# Varying a nanobody against a bacterial SCP orthologue domain-containing protein

The target was a bacterial SCP orthologue domain-containing protein.

Target sequence: MRDQEVLEEVKSTLALLTAKAPGRAIEVRVPPYAAVQCGDGPTHTRGTPANVIEMNAPTWLALAKGEINWADALINGDIIASGVRADLSEYLPLRIQS

Starting nanobody, numbered sequentially along the chain: QVQLVESGGGLVQAGGSLRLSCAASGRTSSLFAMGWFRQAQGKEREFVATIILDSGNTYYTNSVKGRFTISRDDATNTVYLQMNSLKPEDTAIYYCAAKKESKAIIEFGEGAYDYWGQGTQVTVSS

Modelled complex:
Amino acid sequence: MRDQEVLEEVKSTLALLTAKAPGRAIEVRVPPYAAVQCGDGPTHTRGTPANVIEMNAPTWLALAKGEINWADALINGDIIASGVRADLSEYLPLRIQS
Amino acid sequence: QVQLVESGGGLVQAGGSLRLSCAASGRTSSLFAMGWFRQAQGKEREFVATIILDSGNTYYTNSVKGRFTISRDDATNTVYLQMNSLKPEDTAIYYCAAKKESKAIIEFGEGAYDYWGQGTQVTVSS
Repeated sequence: MRDQEVLEEVKSTLALLTAKAPGRAIEVRVPPYAAVQCGDGPTHTRGTPANVIEMNAPTWLALAKGEINWADALINGDIIASGVRADLSEYLPLRIQS
Repeated sequence: QVQLVESGGGLVQAGGSLRLSCAASGRTSSLFAMGWFRQAQGKEREFVATIILDSGNTYYTNSVKGRFTISRDDATNTVYLQMNSLKPEDTAIYYCAAKKESKAIIEFGEGAYDYWGQGTQVTVSS
């Protein structure tokens, strides 16, 4: 099913993000599919991180594959970012171009 | 090994409120998250809200943000869904679900949940 294929891609790419950027400084949400925490930096010992990024699955997957870049997605309004460290640009793209 | 019992469903006028409860019993100390799903007639069951039991973090589907609040009573392993400003489109069977494993990825879909209640009907009339 199309939704199941999208779910698997979102999970796979979010797992690459957490492997590349371990930590709990940033929460990345891709509703209705999943969320992760990633990135080194100041964290609370409990509760929601101070930095939250939210976007839909098409936007997330395009960023992960390098089809669009972070700055353009922000300018286009495709990302909702809250907090001073809510920036994934240094980790993207997640898949190696061949 | 975990039982979930929903209550609080019923008939309500549009604009009204209901509070659903889900009591968890059994081996509840292993639970990572509890949440609510709903299934309208003729549609797939959809994620509504989830609460992470140790941190209290909450997540919502977009259509209920600002109207629904998931919460937990720490003392009783009971999770609530406060539903305000109800619309006819909220009519569905509401299911409580629980997830026992902590993973780096927090999945919201029904396939990530291990235990399910029987469901409680919510009907919102115009």

Every structure and binding outcome described here was predicted by computation, not measured.

## N57->T / Y59->H

The first variant, N57->T / Y59->H in CDR2, was predicted to bind far worse than the starting nanobody, which remained the parent (the best design so far). Y59 had rested against the target's E27 and hydrogen-bonded to it, while N57 only brushed E27, Q37 and G47. The variant could not be placed reliably. Losing the tyrosine may have mattered more, but the swaps were not tested separately.

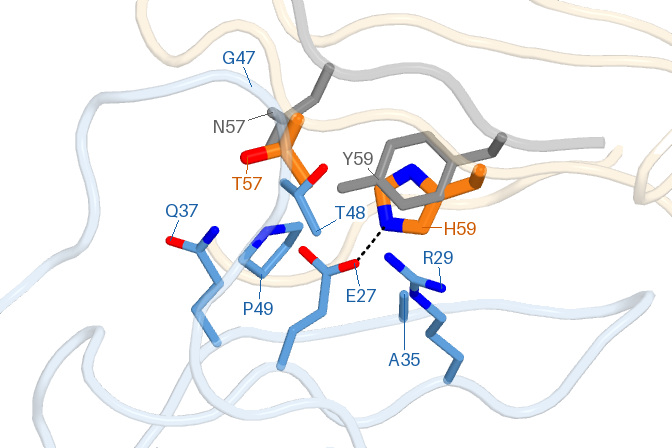
N57->T / Y59->H near the target's E27, Q37 and G47, with old side chains gray, new ones orange and target residues blue. In every panel, a dashed line is a polar contact in that particular model; the text follows the consensus of the predictions, so the two can differ.

## I105->V

For I105->V in CDR3, the predicted effect was positive, and this became the parent. Isoleucine had lain against the target's helix residues K11 and A15 and strand residue V36. Valine kept all three and added L14, perhaps because a side chain one carbon smaller could settle more snugly.

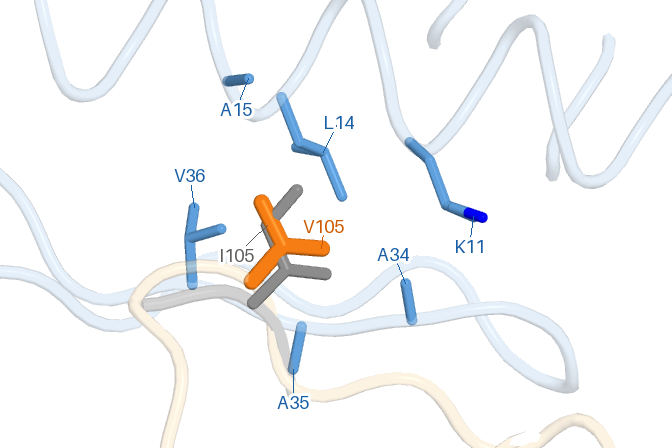
I105->V beside the target's K11, L14, A15 and V36.

## S55->G / V105->L

Combining S55->G in CDR2 with V105->L gave a variant predicted to bind worse, so the parent stayed. Glycine lost the backbone hydrogen bond that S55 had made with the target's G47. Leucine kept K11 and V36 but traded L14 and A15 for A34. Either change could have been responsible.

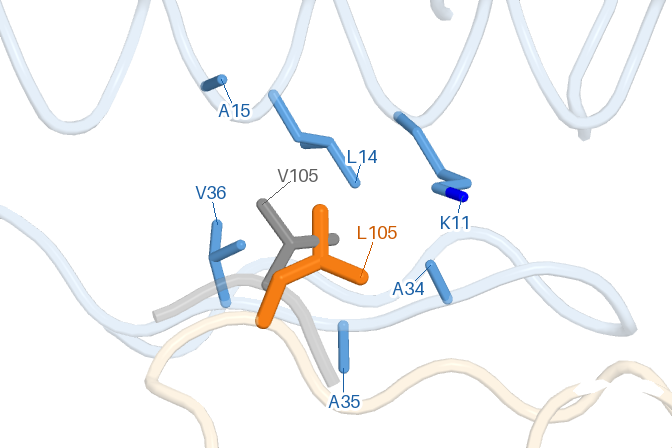
V105->L among the target's K11, L14, A15, A34 and V36.

## N57->G

N57->G had a negative predicted effect and was dropped. In the parent, N57 hydrogen-bonded to the target's E27, whereas glycine made no lasting contact. The missing amide was the likely cause, though a more flexible loop may have contributed.

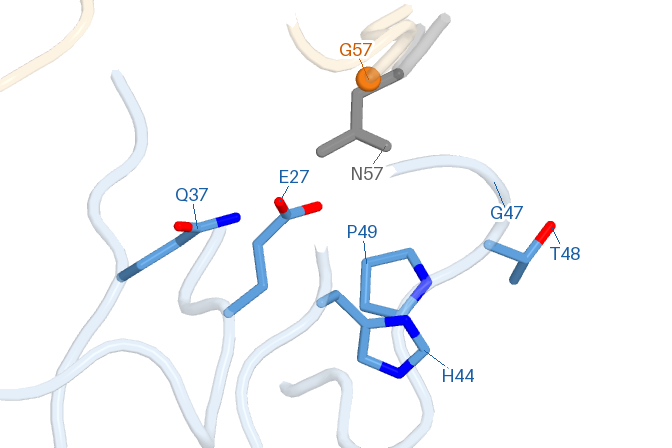
N57->G near the target's E27, Q37 and G47.

## S55->D / T58->D

With S55->D / T58->D in CDR2, the nanobody was predicted to bind better, and both swaps were carried forward. D55 kept the backbone hydrogen bond to the target's G47, and D58 grazed R29 where threonine had made no consistent contact. Negative charge may have suited this arginine-bearing surface, but no new salt bridge appeared and neither swap could be credited alone.

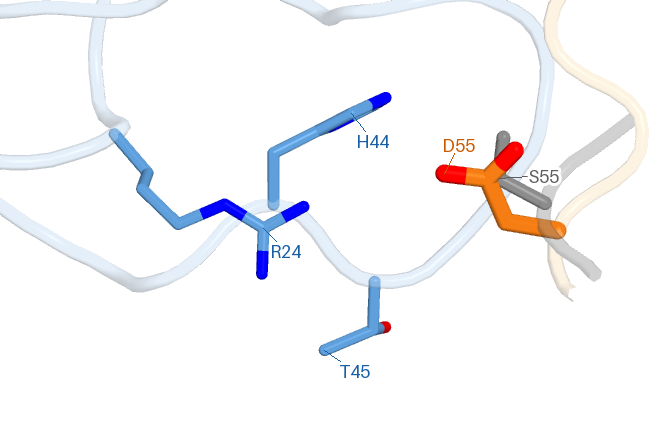
S55->D near the target's R24, H44 and T45.

## G109->M

The predicted effect of G109->M in CDR3 was strongly negative, and glycine stayed. Methionine pressed against the target's L7 and Y33, which glycine had only skimmed, but the nanobody's framework residue F47 lost its contact with the target's P32. The added bulk may have nudged the binder out of position.

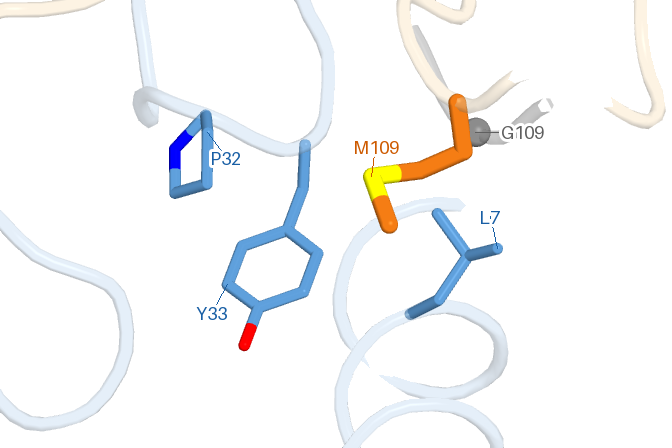
G109->M beside the target's L7, P32 and Y33.

## Y59->V / V105->N

Y59->V / V105->N was predicted to bind much worse and was set aside. No dependable pose emerged. Valine lacked the ring and hydroxyl with which Y59 had engaged the target's E27, R29 and A35, and asparagine put a polar amide where V105 had made nonpolar contacts. Both were plausible causes.

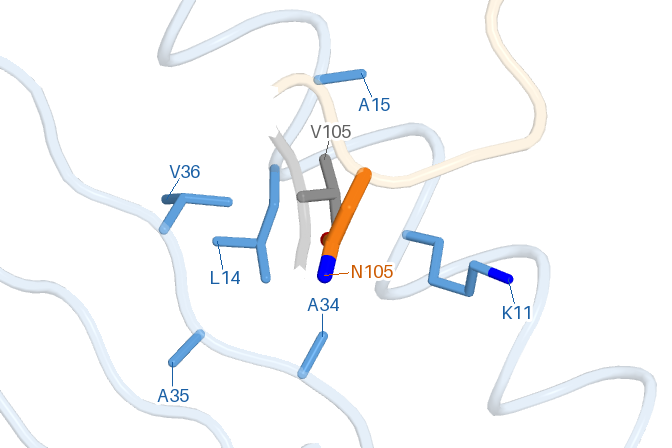
V105->N near the target's K11, L14, A15 and V36.

## V105->G / I106->V

For the CDR3 pair V105->G / I106->V, the predicted effect was sharply negative, leaving the parent unchanged. The binding position became uncertain. Glycine removed the side chain that had met the target's K11, L14, A15 and V36. I106 had bonded to A35 through its backbone, which valine could in principle do too, so the glycine was the likelier, though unproven, culprit.

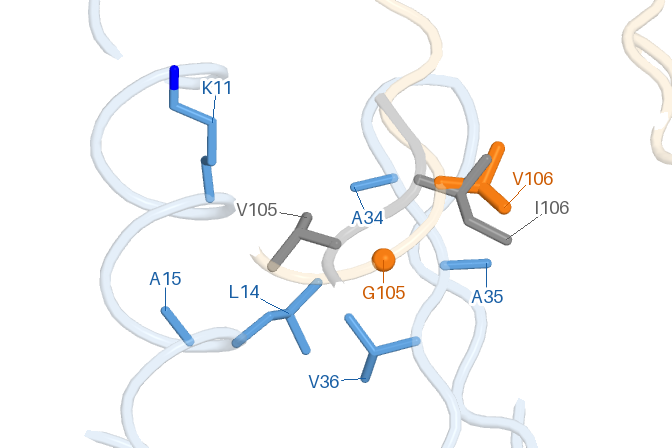
V105->G / I106->V near the target's K11, L14, A35 and V36.

## D55->Y / A104->L

Pairing D55->Y with A104->L in CDR3 produced a variant predicted to bind far worse, and it was not kept. Tyrosine preserved the backbone bond to the target's G47, and leucine, like alanine, made only glancing contact with T18, A35 and V36. The contacts did not explain the drop.

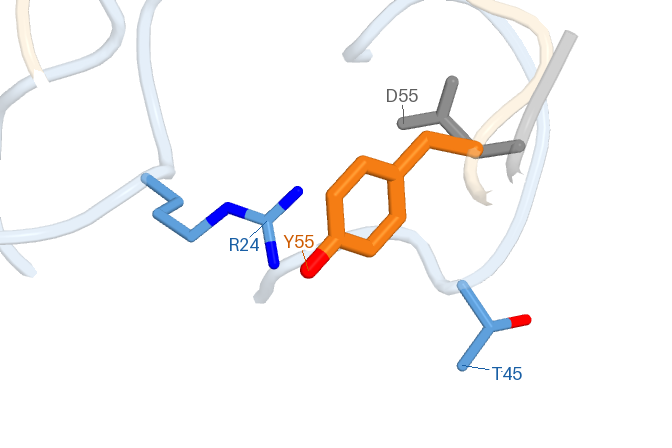
D55->Y near the target's R24 and T45.

## Y59->K

On its own, Y59->K had a large negative predicted effect, so tyrosine stayed. The variant had no trustworthy pose. Lysine might have paired with the target's E27, but it brought positive charge near R29 and had no ring to lay across E27, R29 and A35. The site seemed to need more than a partner for the glutamate.

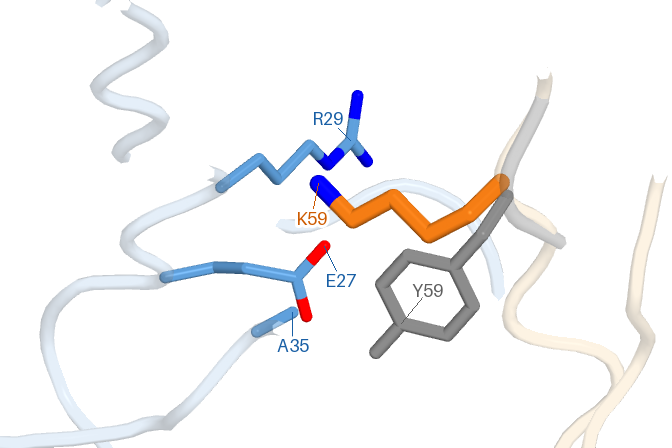
Y59->K laid onto the parent's pose, beside the target's E27, R29 and A35.

## F108->K

F108->K in CDR3 was predicted to bind much worse and was discarded. Phenylalanine had covered the target's P32, Y33, A34 and A35 and made a backbone hydrogen bond with Y33. With lysine, the complex could not be modelled with confidence, probably because a charged side chain suited this largely nonpolar patch poorly.

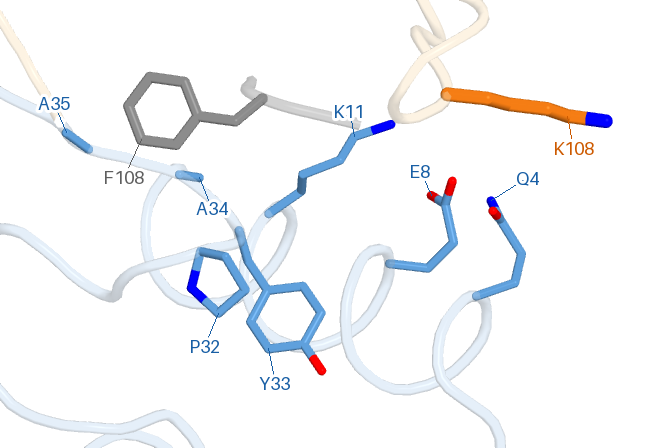
F108->K laid onto the parent's pose, beside the target's P32, Y33, A34 and A35.

## G56->S

G56->S in CDR2 left predicted binding essentially unchanged, and the parent was retained. Neither residue made lasting contact with the target, so the added hydroxyl apparently had little to gain or disturb.

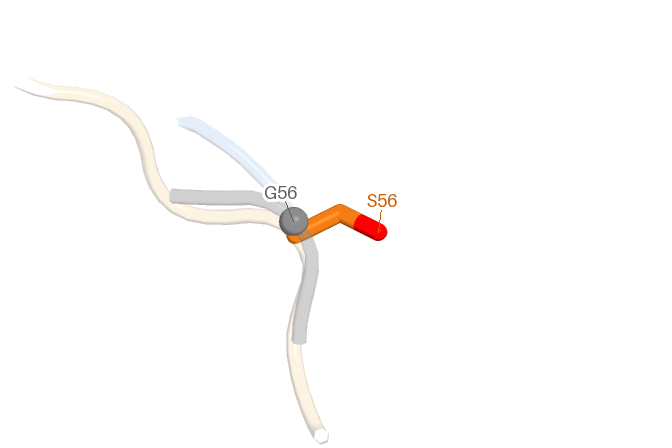
G56->S, with no target residue close enough to be drawn.

## N57->D / V105->I

The predicted effect of N57->D / V105->I was negative, and neither swap was kept. D57 formed a salt bridge with the target's R29, but in place of the hydrogen bond to E27 it set two negative charges close together. Isoleucine gave up the L14 contact, reversing the earlier favorable swap. Both may have cost something.

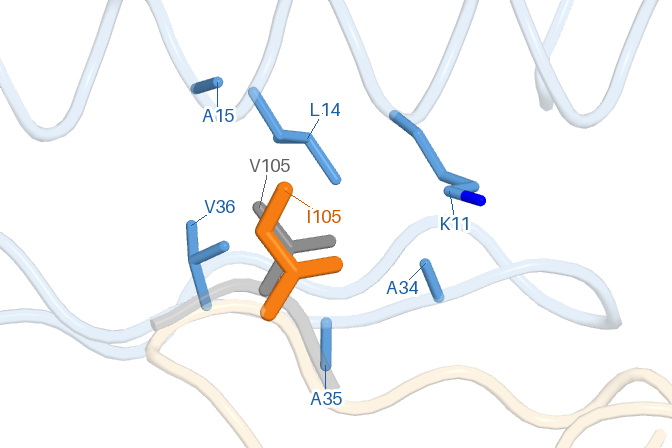
V105->I beside the target's K11, L14, A15 and V36.

## I106->L / E107->S

The CDR3 variant I106->L / E107->S was predicted to bind far worse, so the parent stood. No convincing pose was found. E107 had leaned on the target's K11 and formed a salt bridge with it, which neutral serine could not do. Leucine might also have disturbed the backbone bond from position 106 to A35.

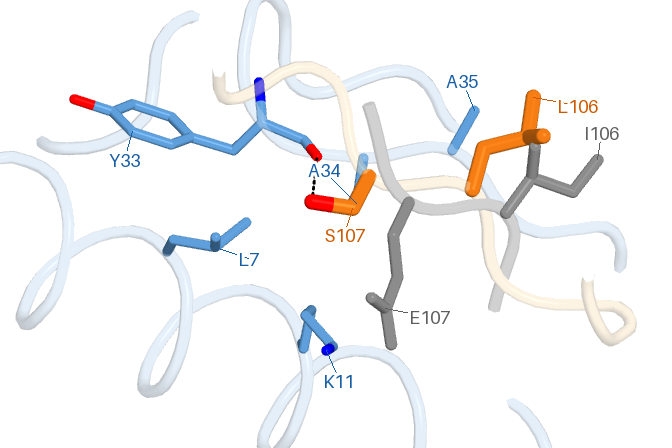
I106->L / E107->S near the target's K11, A34 and A35.

## N57->A / F108->W

N57->A / F108->W had a strongly negative predicted effect and was dropped. Its placement on the target was unresolved. Alanine could not replace the hydrogen bond from N57 to the target's E27, and tryptophan may have been too large for the patch from P32 to A35. Their separate contributions remained unknown.

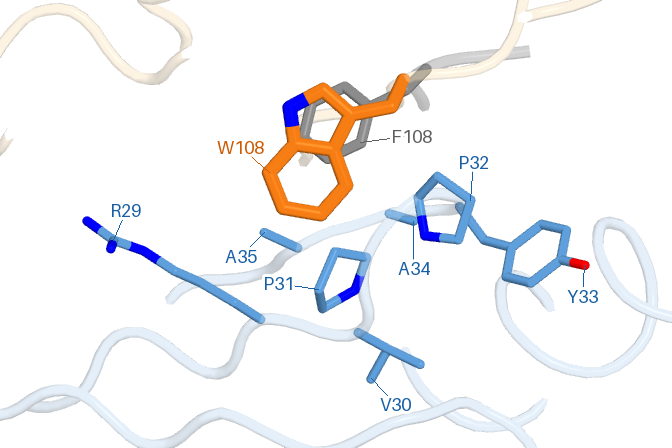
F108->W beside the target's P32, Y33, A34 and A35.

## E107->D

After E107->D, the nanobody was predicted to bind better, and it became the new parent. Aspartate kept both the close contact and the salt bridge with the target's K11, so the contacts alone did not explain the gain. A shorter side chain may have had less freedom to lose on forming the same ion pair.

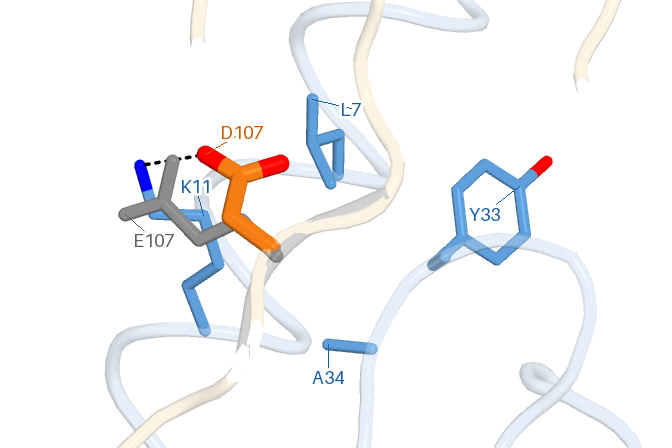
E107->D near the target's L7, K11 and Y33.

## D55->H / N57->Y

For D55->H / N57->Y, the predicted effect was negative, and the parent held. D55 had rested on the target's R46 and bonded to the G47 backbone, while histidine touched T45 instead. Tyrosine met G47 and P49 but gave up the hydrogen bond to E27. The new ring contacts apparently did not make up for the lost interactions.

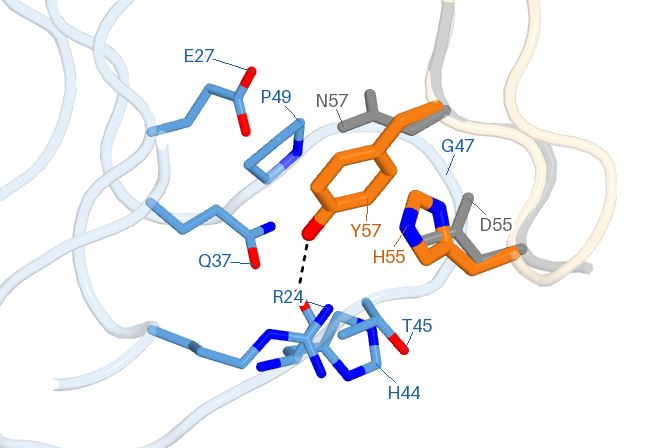
D55->H / N57->Y near the target's E27, T45, G47 and P49.

## D58->T / F108->L

D58->T / F108->L was predicted to bind about as well as the parent and was not adopted. Threonine grazed the target's R29 just as aspartate had. Leucine kept the contacts with P32, Y33 and A34 and the backbone bond to Y33, but lost A35. Elsewhere, the nanobody's N57 gained a hydrogen bond to R29, and its N62 lost contact with P31. An aromatic ring at 108 seemed dispensable, at least in this pairing.

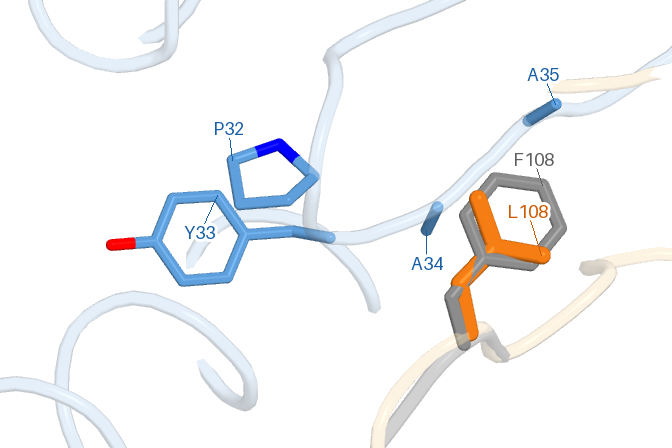
F108->L beside the target's P32, Y33, A34 and A35.

## I106->Y

I106->Y was predicted to bind worse, so isoleucine stayed. Tyrosine kept the backbone hydrogen bond to the target's A35 and added packing against that residue. Nothing in these contacts accounted for the decline.

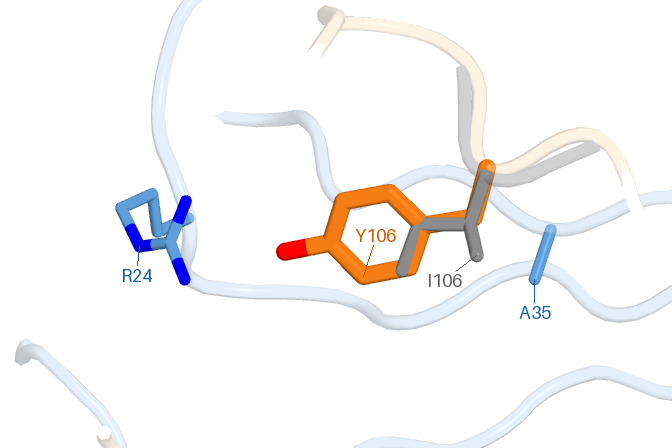
I106->Y near the target's R24 and A35.

## The final design and what the target wants

The best design carried S55->D / T58->D / I105->V / E107->D. It had a confidently modelled interface and was predicted to bind far better than the starting nanobody.

Final sequence: QVQLVESGGGLVQAGGSLRLSCAASGRTSSLFAMGWFRQAQGKEREFVATIILDDGNDYYTNSVKGRFTISRDDATNTVYLQMNSLKPEDTAIYYCAAKKESKAVIDFGEGAYDYWGQGTQVTVSS

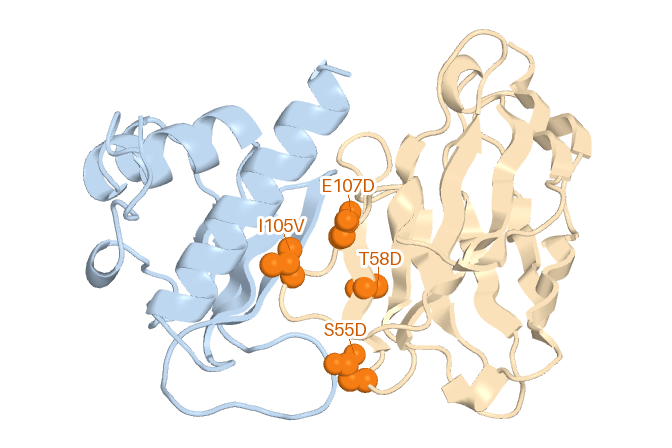
The final complex, with the target pale blue, the nanobody pale orange and side chains that differ from the start as orange spheres.

In CDR3, the predictions favored a compact, nonpolar valine at 105 against the target's K11, L14, A15 and V36, and a short acid at 107 paired with K11. Position 108 suited phenylalanine, or apparently leucine, over P32 to A34. The backbones of I106 and F108 bonded to the target's A35 and Y33.

In CDR2, they favored Y59 and the neutral amide of N57, both hydrogen-bonded to the target's E27, with D55 against R46 and G47. D58 arrived together with D55, and its own value was unclear. The framework added F47 on the target's P32, N62 on P31 and a salt bridge from K65 to E54.

The predictions argued against lysine at 59 or 108, glycine at 57, methionine at 109 and tyrosine at 106. The last two added contact yet lowered predicted binding, while the favored single swaps, at 105 and 107, each kept the chemistry and trimmed one carbon.